Client: Which surface of the target does this nanobody cover? The target is holo-[acyl-carrier-protein] synthase from Pseudomonadota.

Target sequence: MIYGIGVDIVEIARIKRAYERWGRRFAEKILGPTELEHFAVTRTPVRFLAMRFAAKEAVSKAFGTGFKQGVSPRQIEVRHNTAGKPALTFLGSVSEIAEHENIAASYLSMADEREYAIAYVVLEQLVVPS

Starting nanobody: QVQLVETGGGLVQAGGSLRLSCVASGGTFSNYNMGWFRQAPGKERDFVAGINDYGNYTYYQDSVKGRFTISRDNAKNTVYLQMNSLKPEDTAVYYCKAVPAFASPGERWERVWGRGTLVTVSS

Predicted starting complex, target first:
């Protein structure tokens, strides 16, 4: 059963301005620990940040909470599976919410072009009879 | 599917220490986020500590921060919970949990639980 859907669109120039102003401190507010390791070697840091910012906003919308009540961007990591497709991992409080809500699967699609990054998230729930 | 076996539970006096182990078999341990949960009599199963697949992210319930340490050894397929400064309210059955760190789109996150190990803290 679909638990929630989230979409987010991000102006890349907004991310660029924040990164130019705050540098790594901005990245550390958005990225989880594994993502920070990948960020350290990316050739496109602004694009990397914009795509993940959009993905994490979309996840928070799919939960229906935004970044509040235990949902934090650093607790949502974007990984890639063995086929190179984007996938999600949840950490900390977000992992606990996903467990409590019986989230059974996720889908993430991301796209970008010159001015914008977009992410789309679907969360599936396993309904357990009570 | 991965299978989990906890060991190291027992009776200990308040202020004492115990180390729990959870050994995984039947899968690739390094693909899993691991956690410890506990259930006291008449209560719901509560989160205690978690560690991601790489071991570079740990998090704790507030009541155990500074006293408990989660760690993992991927070469031994084992996750540990070091419990120090134990209190009577830590008395519970402790469960190990494994969940895939991530799944391919549409693949289910199959959560796996161990059988539990009893920890009793006497005053």
């Amino acid at each position: 059963m679909i638990y929630g859907i989230g979409v987010d669109i991000v102006e890349i120039a907004r991310i660029k301005r924040a990164y130019e102003r705050w540098g790594r401190r901005f990245a550390e507010k958005i990225l989880g620990p594994t993502e920070l390791e990948h960020f350290a070697v990316t050739r496109t840091p602004v694009r990397f940040l914009a795509m993940r910012f959009a993905a994490k906003e979309a996840v928070s919308k799919a939960f229906g909470t935004g970044f509040k009540q235990g949902v934090s961007p650093r607790q949502i990591e974007v990984r890639h599976n063995t086929a190179g497709k984007p996938a999600l991992t949840f950490l900390g409080s977000v992992s606990e919410i996903a467990e409590h809500e019986n989230i059974a699967a996720s889908y993430l699609s991301m796209a970008d072009e010159r001015e914008y990054a977009i992410a789309y998230v679907v969360l599936e729930q396993l309904v357990v009879p009570s | 599917q991965v299978q989990l076996v906890e060991t190291g539970g027992g009776l200990v006096q308040a202020g004492g220490s115990l180390r729990l182990s959870c050994v995984a078999s039947g899968g690739t341990f390094s693909n899993y986020n691991m956690g410890w949960f506990r259930q006291a009599p008449g209560k719901e199963r509560d989160f205690v500590a978690g560690i991601n697949d790489y071991g570079n992210y740990t998090y704790y319930q507030d009541s155990v921060k500074g006293r408990f340490t989660i760690s993992r050894d991927n070469a031994k397929n084992t996750v540990y919970l070091q419990m120090n400064s134990l209190k009577p309210e830590d008395t519970a059955v402790y469960y190990c949990k494994a969940v895939p760190a991530f799944a391919s789109p549409g693949e289910r996150w199959e959560r796996v639980w161990g059988r539990g190990t009893l920890v009793t803290v006497s005053s």

Consultant: It covers the target's strands around Arg79, Phe90 and Ala104, plus neighboring loops and the helices bearing Pro33 and Glu99. CDR2 sits toward Pro33, and CDR3 lies over the strands. Numbering is sequential along each chain and follows no antibody scheme. Structures and binding changes alike are computed, not measured, reflecting how a predictive model rates each variant's interface.

Client: The first round is Asn56Met in the binder's CDR2. The asparagine rests against target Pro33 and hydrogen bonds to Glu37. For binding, is this an improvement or a regression over the starting baseline?

Consultant: A large predicted regression. The variant has no reliably modelled pose, so its contacts are unknown. Methionine cannot donate that hydrogen bond, which may contribute.

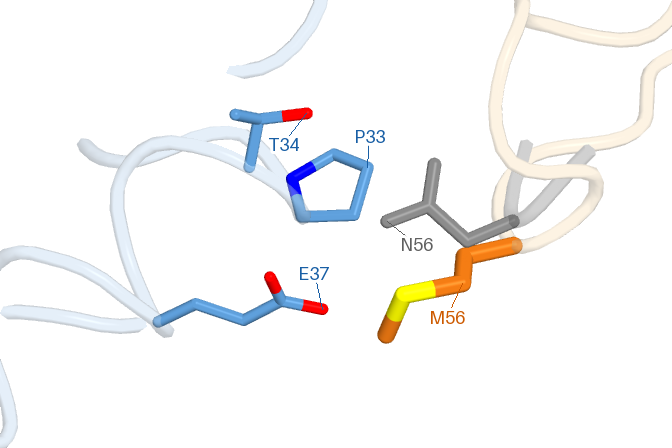
Asn56Met near target Pro33, Thr34 and Glu37, with the old side chain gray, the new one orange and target residues blue. Dashes in these pictures mark polar contacts in a single prediction; the text counts only contacts that most of the models share.

Client: Next door, binder Tyr57 lies against target Pro33 and Leu91. Is the interaction likely to be reinforced by Tyr57Val?

Consultant: No, it is predicted to be undermined. The binder's placement becomes uncertain, but a short, branched valine plausibly cannot span this nonpolar patch as the ring does.

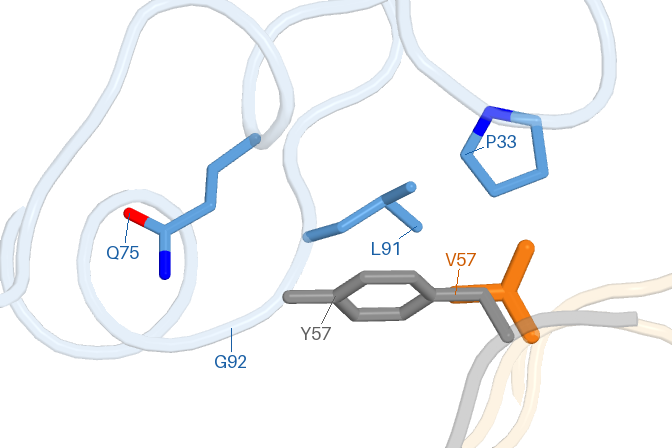
Tyr57Val beside target Pro33, Leu91 and Gly92.

Client: In CDR3, Gly106 only grazes target Ala105, Ser106 and Tyr107. Does Gly106Ser bring about stronger binding than the baseline's?

Consultant: No, predicted binding weakens sharply, and no dependable pose emerges. The loop may need a backbone shape that favors glycine, or lack room for a side chain.

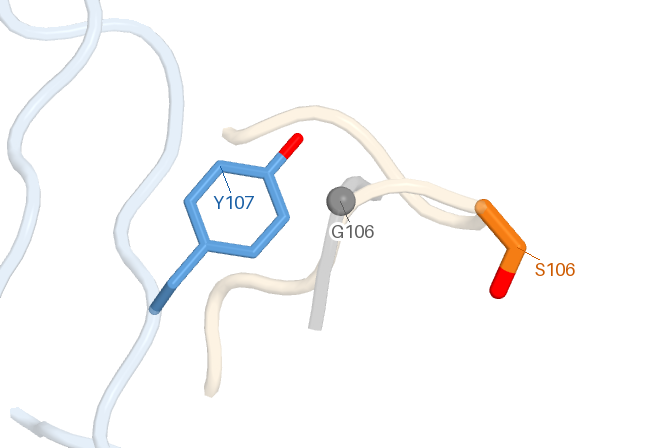
Gly106Ser, laid onto the earlier design's pose, beside target Tyr107.

Client: CDR2's Tyr59 sits against target Gly92. Is the Tyr59Val variant going to bind worse?

Consultant: Yes, far worse in the prediction, with no trustworthy pose to inspect. Glycine leaves the target's backbone exposed, and a flat ring probably covers it better than valine can.

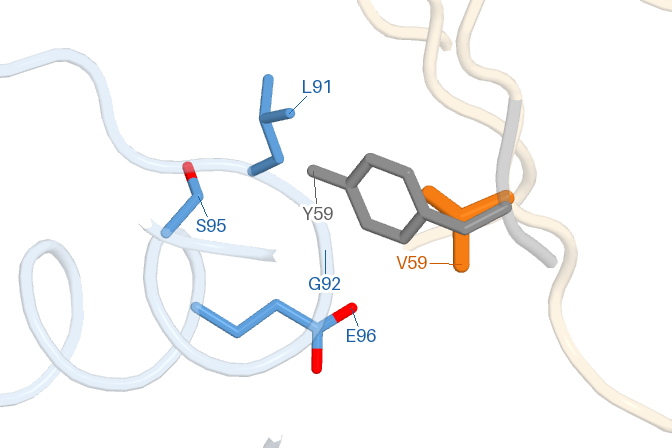
Tyr59Val near target Leu91, Gly92 and Glu96.

Client: CDR3's Phe102 contacts target Arg79, Asn81 and Ala87. Is Phe102Ile an improvement or a regression?

Consultant: A predicted improvement, so it enters the baseline. Isoleucine stays against target Arg79 and Asn81. A more compact side chain may fit better beside these polar residues, though the contacts alone do not explain the gain.

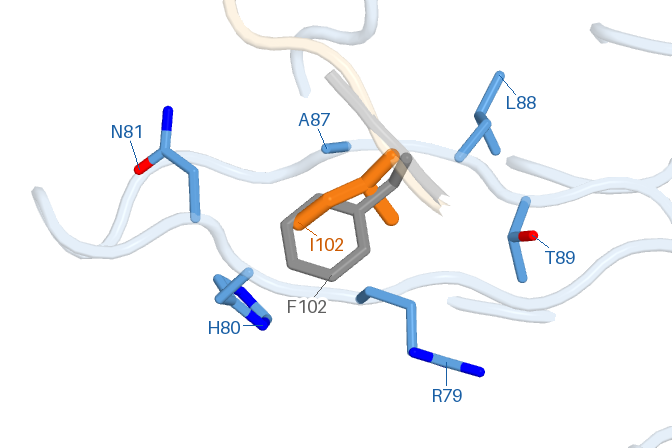
Phe102Ile among target Arg79, Asn81, Ala87 and Thr89.

Client: In this baseline, CDR3's Pro105 leans on target Tyr107. Is Pro105Asn likely to reinforce the interaction?

Consultant: Yes, reinforcement is expected, and the mutation is carried forward. Asparagine keeps that contact and hydrogen bonds to the backbone of target Leu108, which proline has no donor to do. Elsewhere, binder Arg108 gains a salt bridge to target Glu124, and binder Trp109 reaches target Leu88. Binder Arg111 trades packing against target Glu99 for a hydrogen bond to the backbone of Ala98. The benefit could come from asparagine's own bond, a resettled loop, or both.

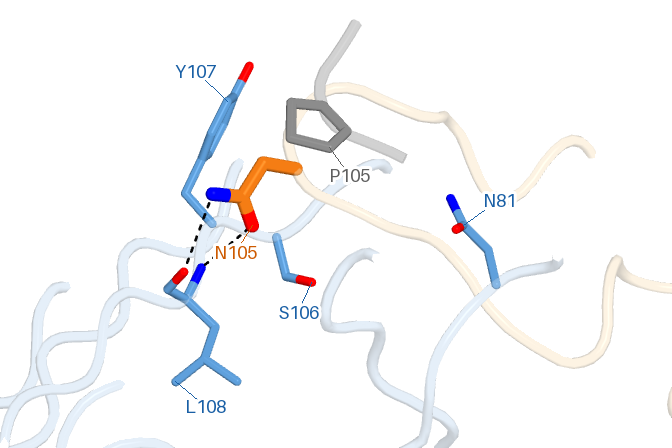
Pro105Asn beside target Ser106, Tyr107 and Leu108.

Client: Binder Tyr59 now covers target Gly92 and Ser93 and hydrogen bonds to the serine. Does Tyr59Phe bring about stronger binding?

Consultant: No, computed binding about matches the baseline, which keeps tyrosine. Phenylalanine covers the same residues without the hydrogen bond. Taken with the valine result, this suggests that the ring matters more than its hydroxyl.

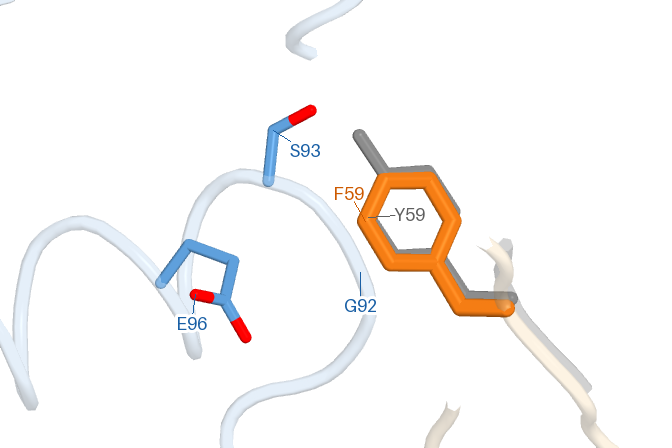
Tyr59Phe with target Gly92, Ser93 and Glu96.

Client: Binder Gly106 lightly brushes target Ser106 and Tyr107. Is the Gly106Phe variant going to bind worse?

Consultant: Yes, it is predicted to bind much worse, even though the new ring settles against target Tyr107. Since both a small and a large replacement fare badly, glycine's backbone freedom is a likely explanation.

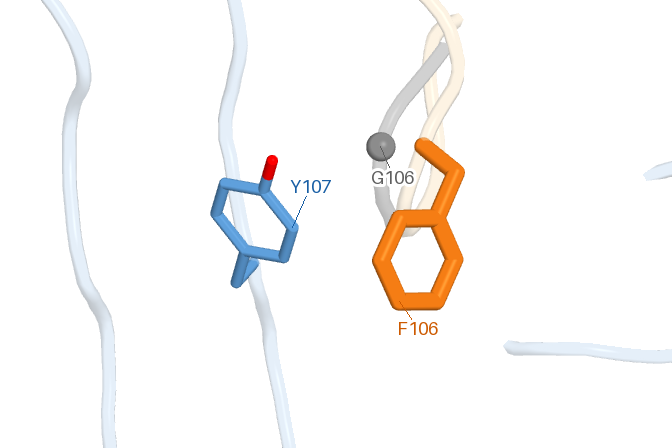
Gly106Phe next to target Tyr107.

Client: CDR3's Glu107 makes only glancing contact with target Asn81, Ala104 and Ala105. Is Glu107His an improvement or a regression?

Consultant: A regression in modelled binding. Histidine just skims target Ala105, while binder Ala103 and Asn105 lose their hydrogen bonds to the backbones of target Leu88 and Leu108, respectively. The glutamate may support the loop's shape despite touching little itself.

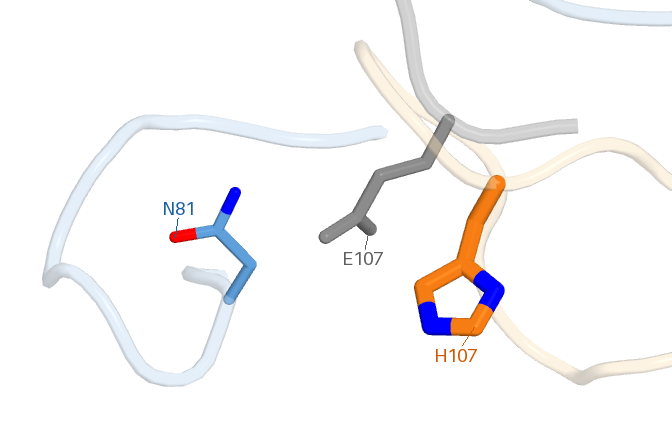
Glu107His near target Asn81.

Client: CDR3's Ser104 hydrogen bonds to target Asn81 and touches Ala87. Is the interaction likely to be reinforced by Ser104Trp?

Consultant: No, the prediction has it undermined. Tryptophan spreads over target Arg79, His80, Asn81, Pro86 and Ala87, but the hydrogen bond disappears, and binder Ile102, Trp109 and Arg111 give up some contact. Its bulk probably unsettles the loop at a cost the added coverage cannot repay.

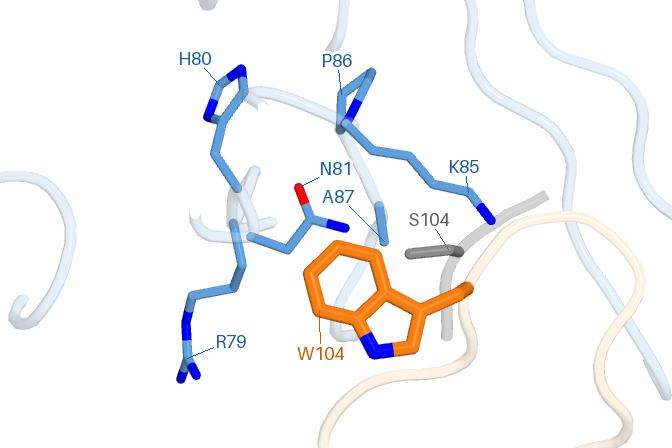
Ser104Trp among target Arg79, His80, Asn81, Pro86 and Ala87.

Client: Binder Tyr57 currently spans target Pro33, Leu91 and Gly92. Does Tyr57Gln produce stronger binding?

Consultant: No, binding is expected to weaken. Glutamine reaches target Pro33 and Leu91 but loses Gly92. Like valine, it lacks the broad aromatic face that seems to suit this patch.

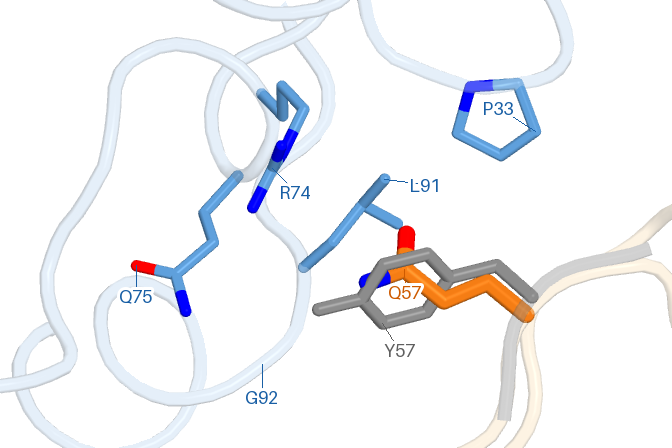
Tyr57Gln beside target Pro33, Leu91 and Gly92.

Client: CDR3's Ala103 forms a backbone-to-backbone hydrogen bond with target Leu88. Is the Ala103Phe variant going to bind worse?

Consultant: Yes, worse, as modelled. The bond survives, and the ring meets target Phe90 and Ser106. However, binder Trp109 loses target Leu88 and Ala105 while gaining Ala98, and binder Asn33 loses a hydrogen bond to target Thr89. The ring may compete with the tryptophan for space.

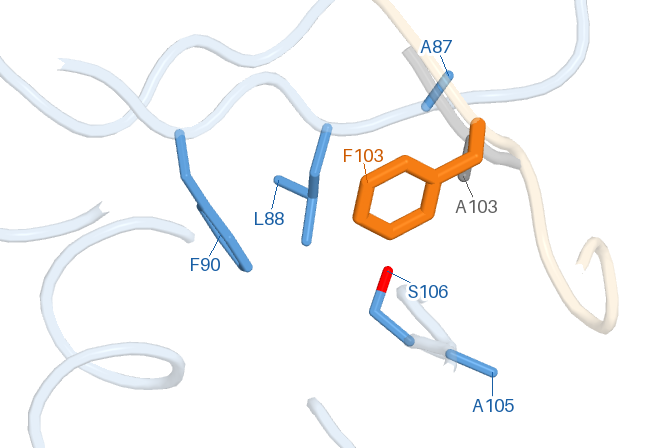
Ala103Phe near target Leu88, Phe90 and Ser106.

Client: CDR3's Arg111 forms a salt bridge with target Glu99 and hydrogen bonds to the backbones of target Ala98 and Ile103. Is Arg111Asn an improvement or a regression?

Consultant: A large regression in predicted binding. Asparagine retains only a faint contact with target Glu99. It presumably lacks both the charge to pair with that carboxylate and the length to reach the backbone carbonyls.

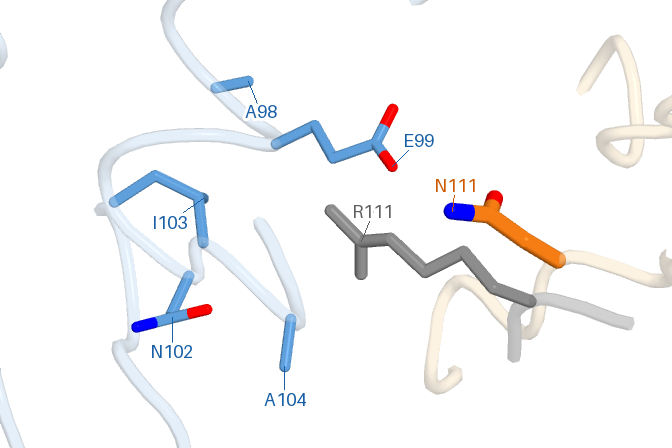
Arg111Asn with target Ala98, Glu99 and Ile103.

Client: CDR3's Trp109 nestles among target Leu88, Phe90, Ile103, Ala105 and Ser106, and its backbone bonds to that of target Ala104. Is Trp109Tyr likely to reinforce the interaction?

Consultant: No, it is predicted to leave it much as is, so tryptophan stays. Tyrosine preserves the backbone bond and much of the packing, while hydrogen bonding to target Ser106 and the backbone of Leu88. Those polar contacts may compensate for its smaller ring.

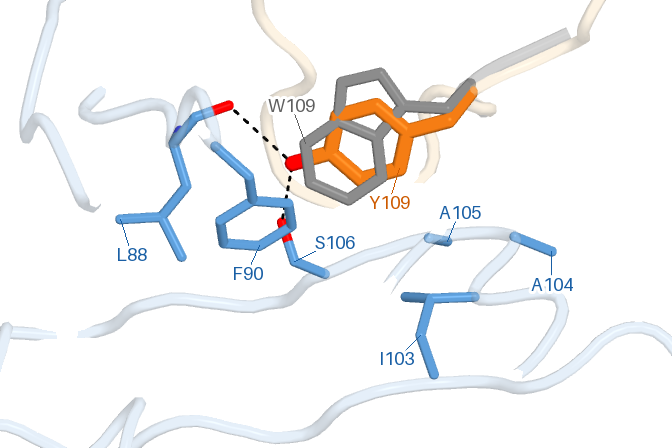
Trp109Tyr among target Leu88, Phe90, Ala104 and Ser106.

Client: The backbone of CDR3's Ala101 hydrogen bonds to target Thr89. Does Ala101Leu bring about stronger binding?

Consultant: No, computed binding weakens greatly. Leucine scarcely meets target Thr89, and the bond is gone. Binder Ile102 also shifts from target Arg79, Asn81 and Ala87 to Phe90 and Ser106, suggesting that the extra bulk forces this stretch of loop to rearrange.

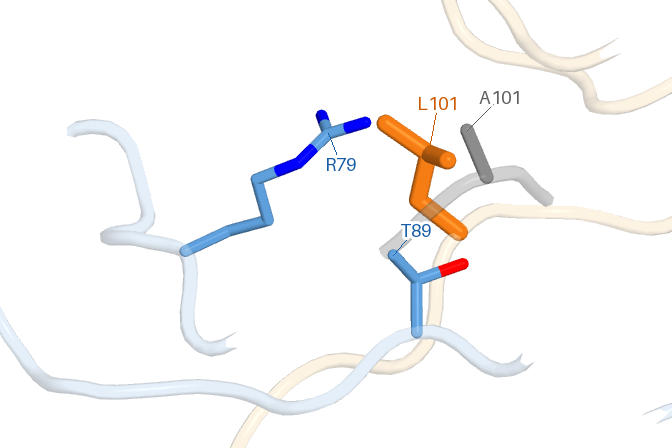
Ala101Leu beside target Arg79 and Thr89.

Client: Back at binder Ala103, with its backbone bond to target Leu88, is the Ala103Lys variant going to bind worse?

Consultant: No, it is predicted to bind better, and it becomes the baseline. Lysine keeps the bond and also lies against target Leu88. Binder Trp109 swaps target Leu88 for Ala98, and binder Arg111 regains packing against target Glu99. Binder Asn33 loses its bond to target Thr89, and binder Ile102 leaves target Ala87. Several of these shifts also accompany phenylalanine, so the difference may be that a flexible chain fits without pulling the tryptophan off target Ala105. No salt bridge appears for the lysine.

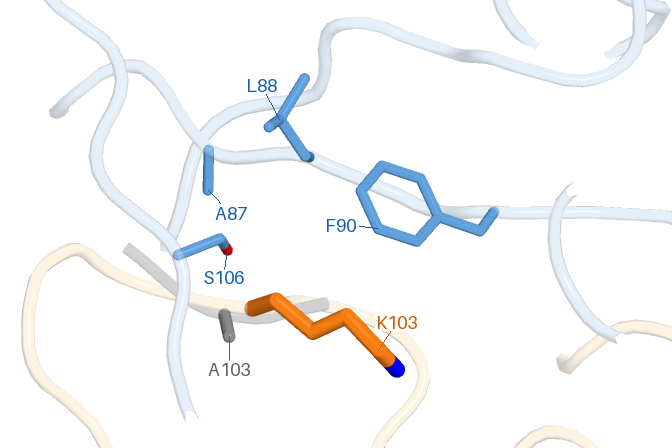
Ala103Lys near target Ala87, Leu88, Phe90 and Ser106.

Client: CDR2's Asn52 has only marginal contact with target Thr34 and Leu91. Is Asn52Lys an improvement or a regression?

Consultant: A steep predicted regression, leaving the binding pose unresolved. A long, positive side chain might crowd CDR2 or repel nearby target Arg79, but there are no contacts to confirm either idea.

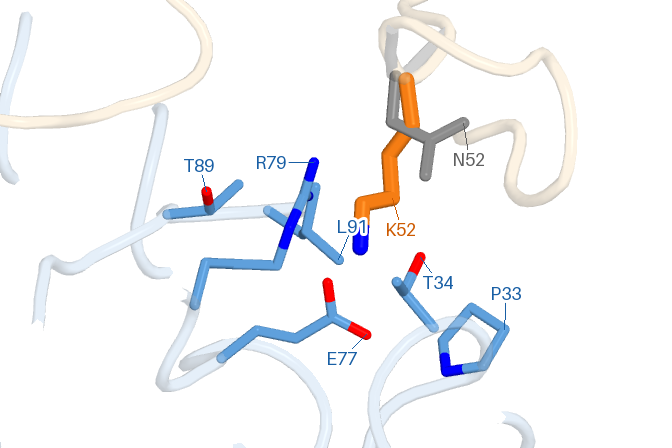
Asn52Lys, laid onto the earlier design's pose, near target Thr34, Arg79 and Leu91.

Client: CDR2's Asp53 forms a salt bridge with target Arg79. Is the interaction likely to be reinforced by Asp53Ala?

Consultant: No, it is expected to be undermined, so aspartate stays. Alanine makes no consistent contact with the target, and losing the charge pair is the likely cause.

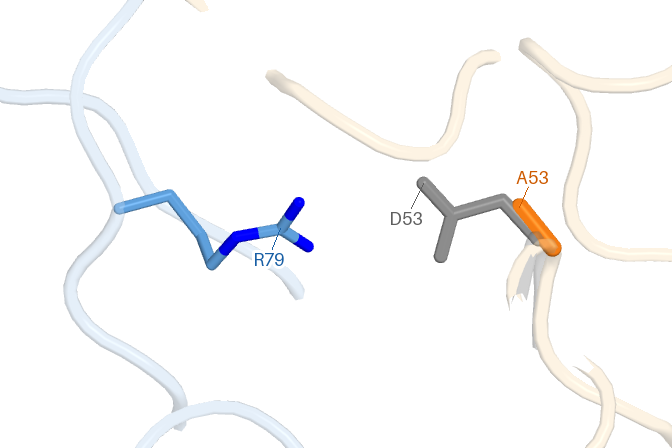
Asp53Ala beside target Arg79.

Client: Which design comes out best overall?

Consultant: The one carrying Phe102Ile, Ala103Lys and Pro105Asn, all in CDR3. Its predicted binding is far better than the starting design's, and its interface is modelled with confidence.

Final sequence: QVQLVETGGGLVQAGGSLRLSCVASGGTFSNYNMGWFRQAPGKERDFVAGINDYGNYTYYQDSVKGRFTISRDNAKNTVYLQMNSLKPEDTAVYYCKAVPAIKSNGERWERVWGRGTLVTVSS

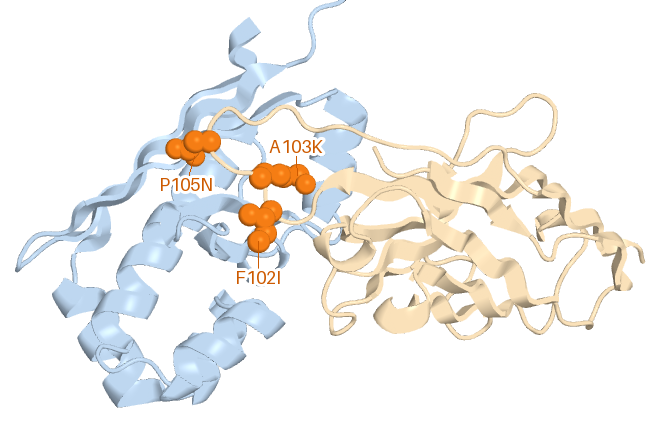
The whole final complex, with the target pale blue, the binder pale orange and the side chains that differ from the start as orange spheres.

Client: What does this target want from a binder?

Consultant: The predictions favor a CDR3 that hydrogen bonds along the backbone of the target's strands. Binder Lys103, Asn105, Gly106 and Trp109 engage target Leu88, Leu108, Ser106 and Ala104, respectively. Within that loop they favor small residues at 101 and 104, isoleucine over phenylalanine at 102, flexible lysine at 103, a hydrogen bond donor at 105, glycine at 106, glutamate over histidine at 107, and either tryptophan or tyrosine at 109.

Around it, they favor charge pairs between binder Asp53 and target Arg79 and between binder Arg111 and target Glu99. In CDR2, they favor aromatic rings at 57 and 59 over the target's Pro33, Leu91 and Gly92 patch, and keeping the asparagines at 52 and 56.

They argue against removing those charges or rings, and against adding bulk at binder positions 101, 104 and 106 or a phenyl ring at 103. A side chain that touches more of the target can still lower predicted binding, and one that touches very little can be costly to replace.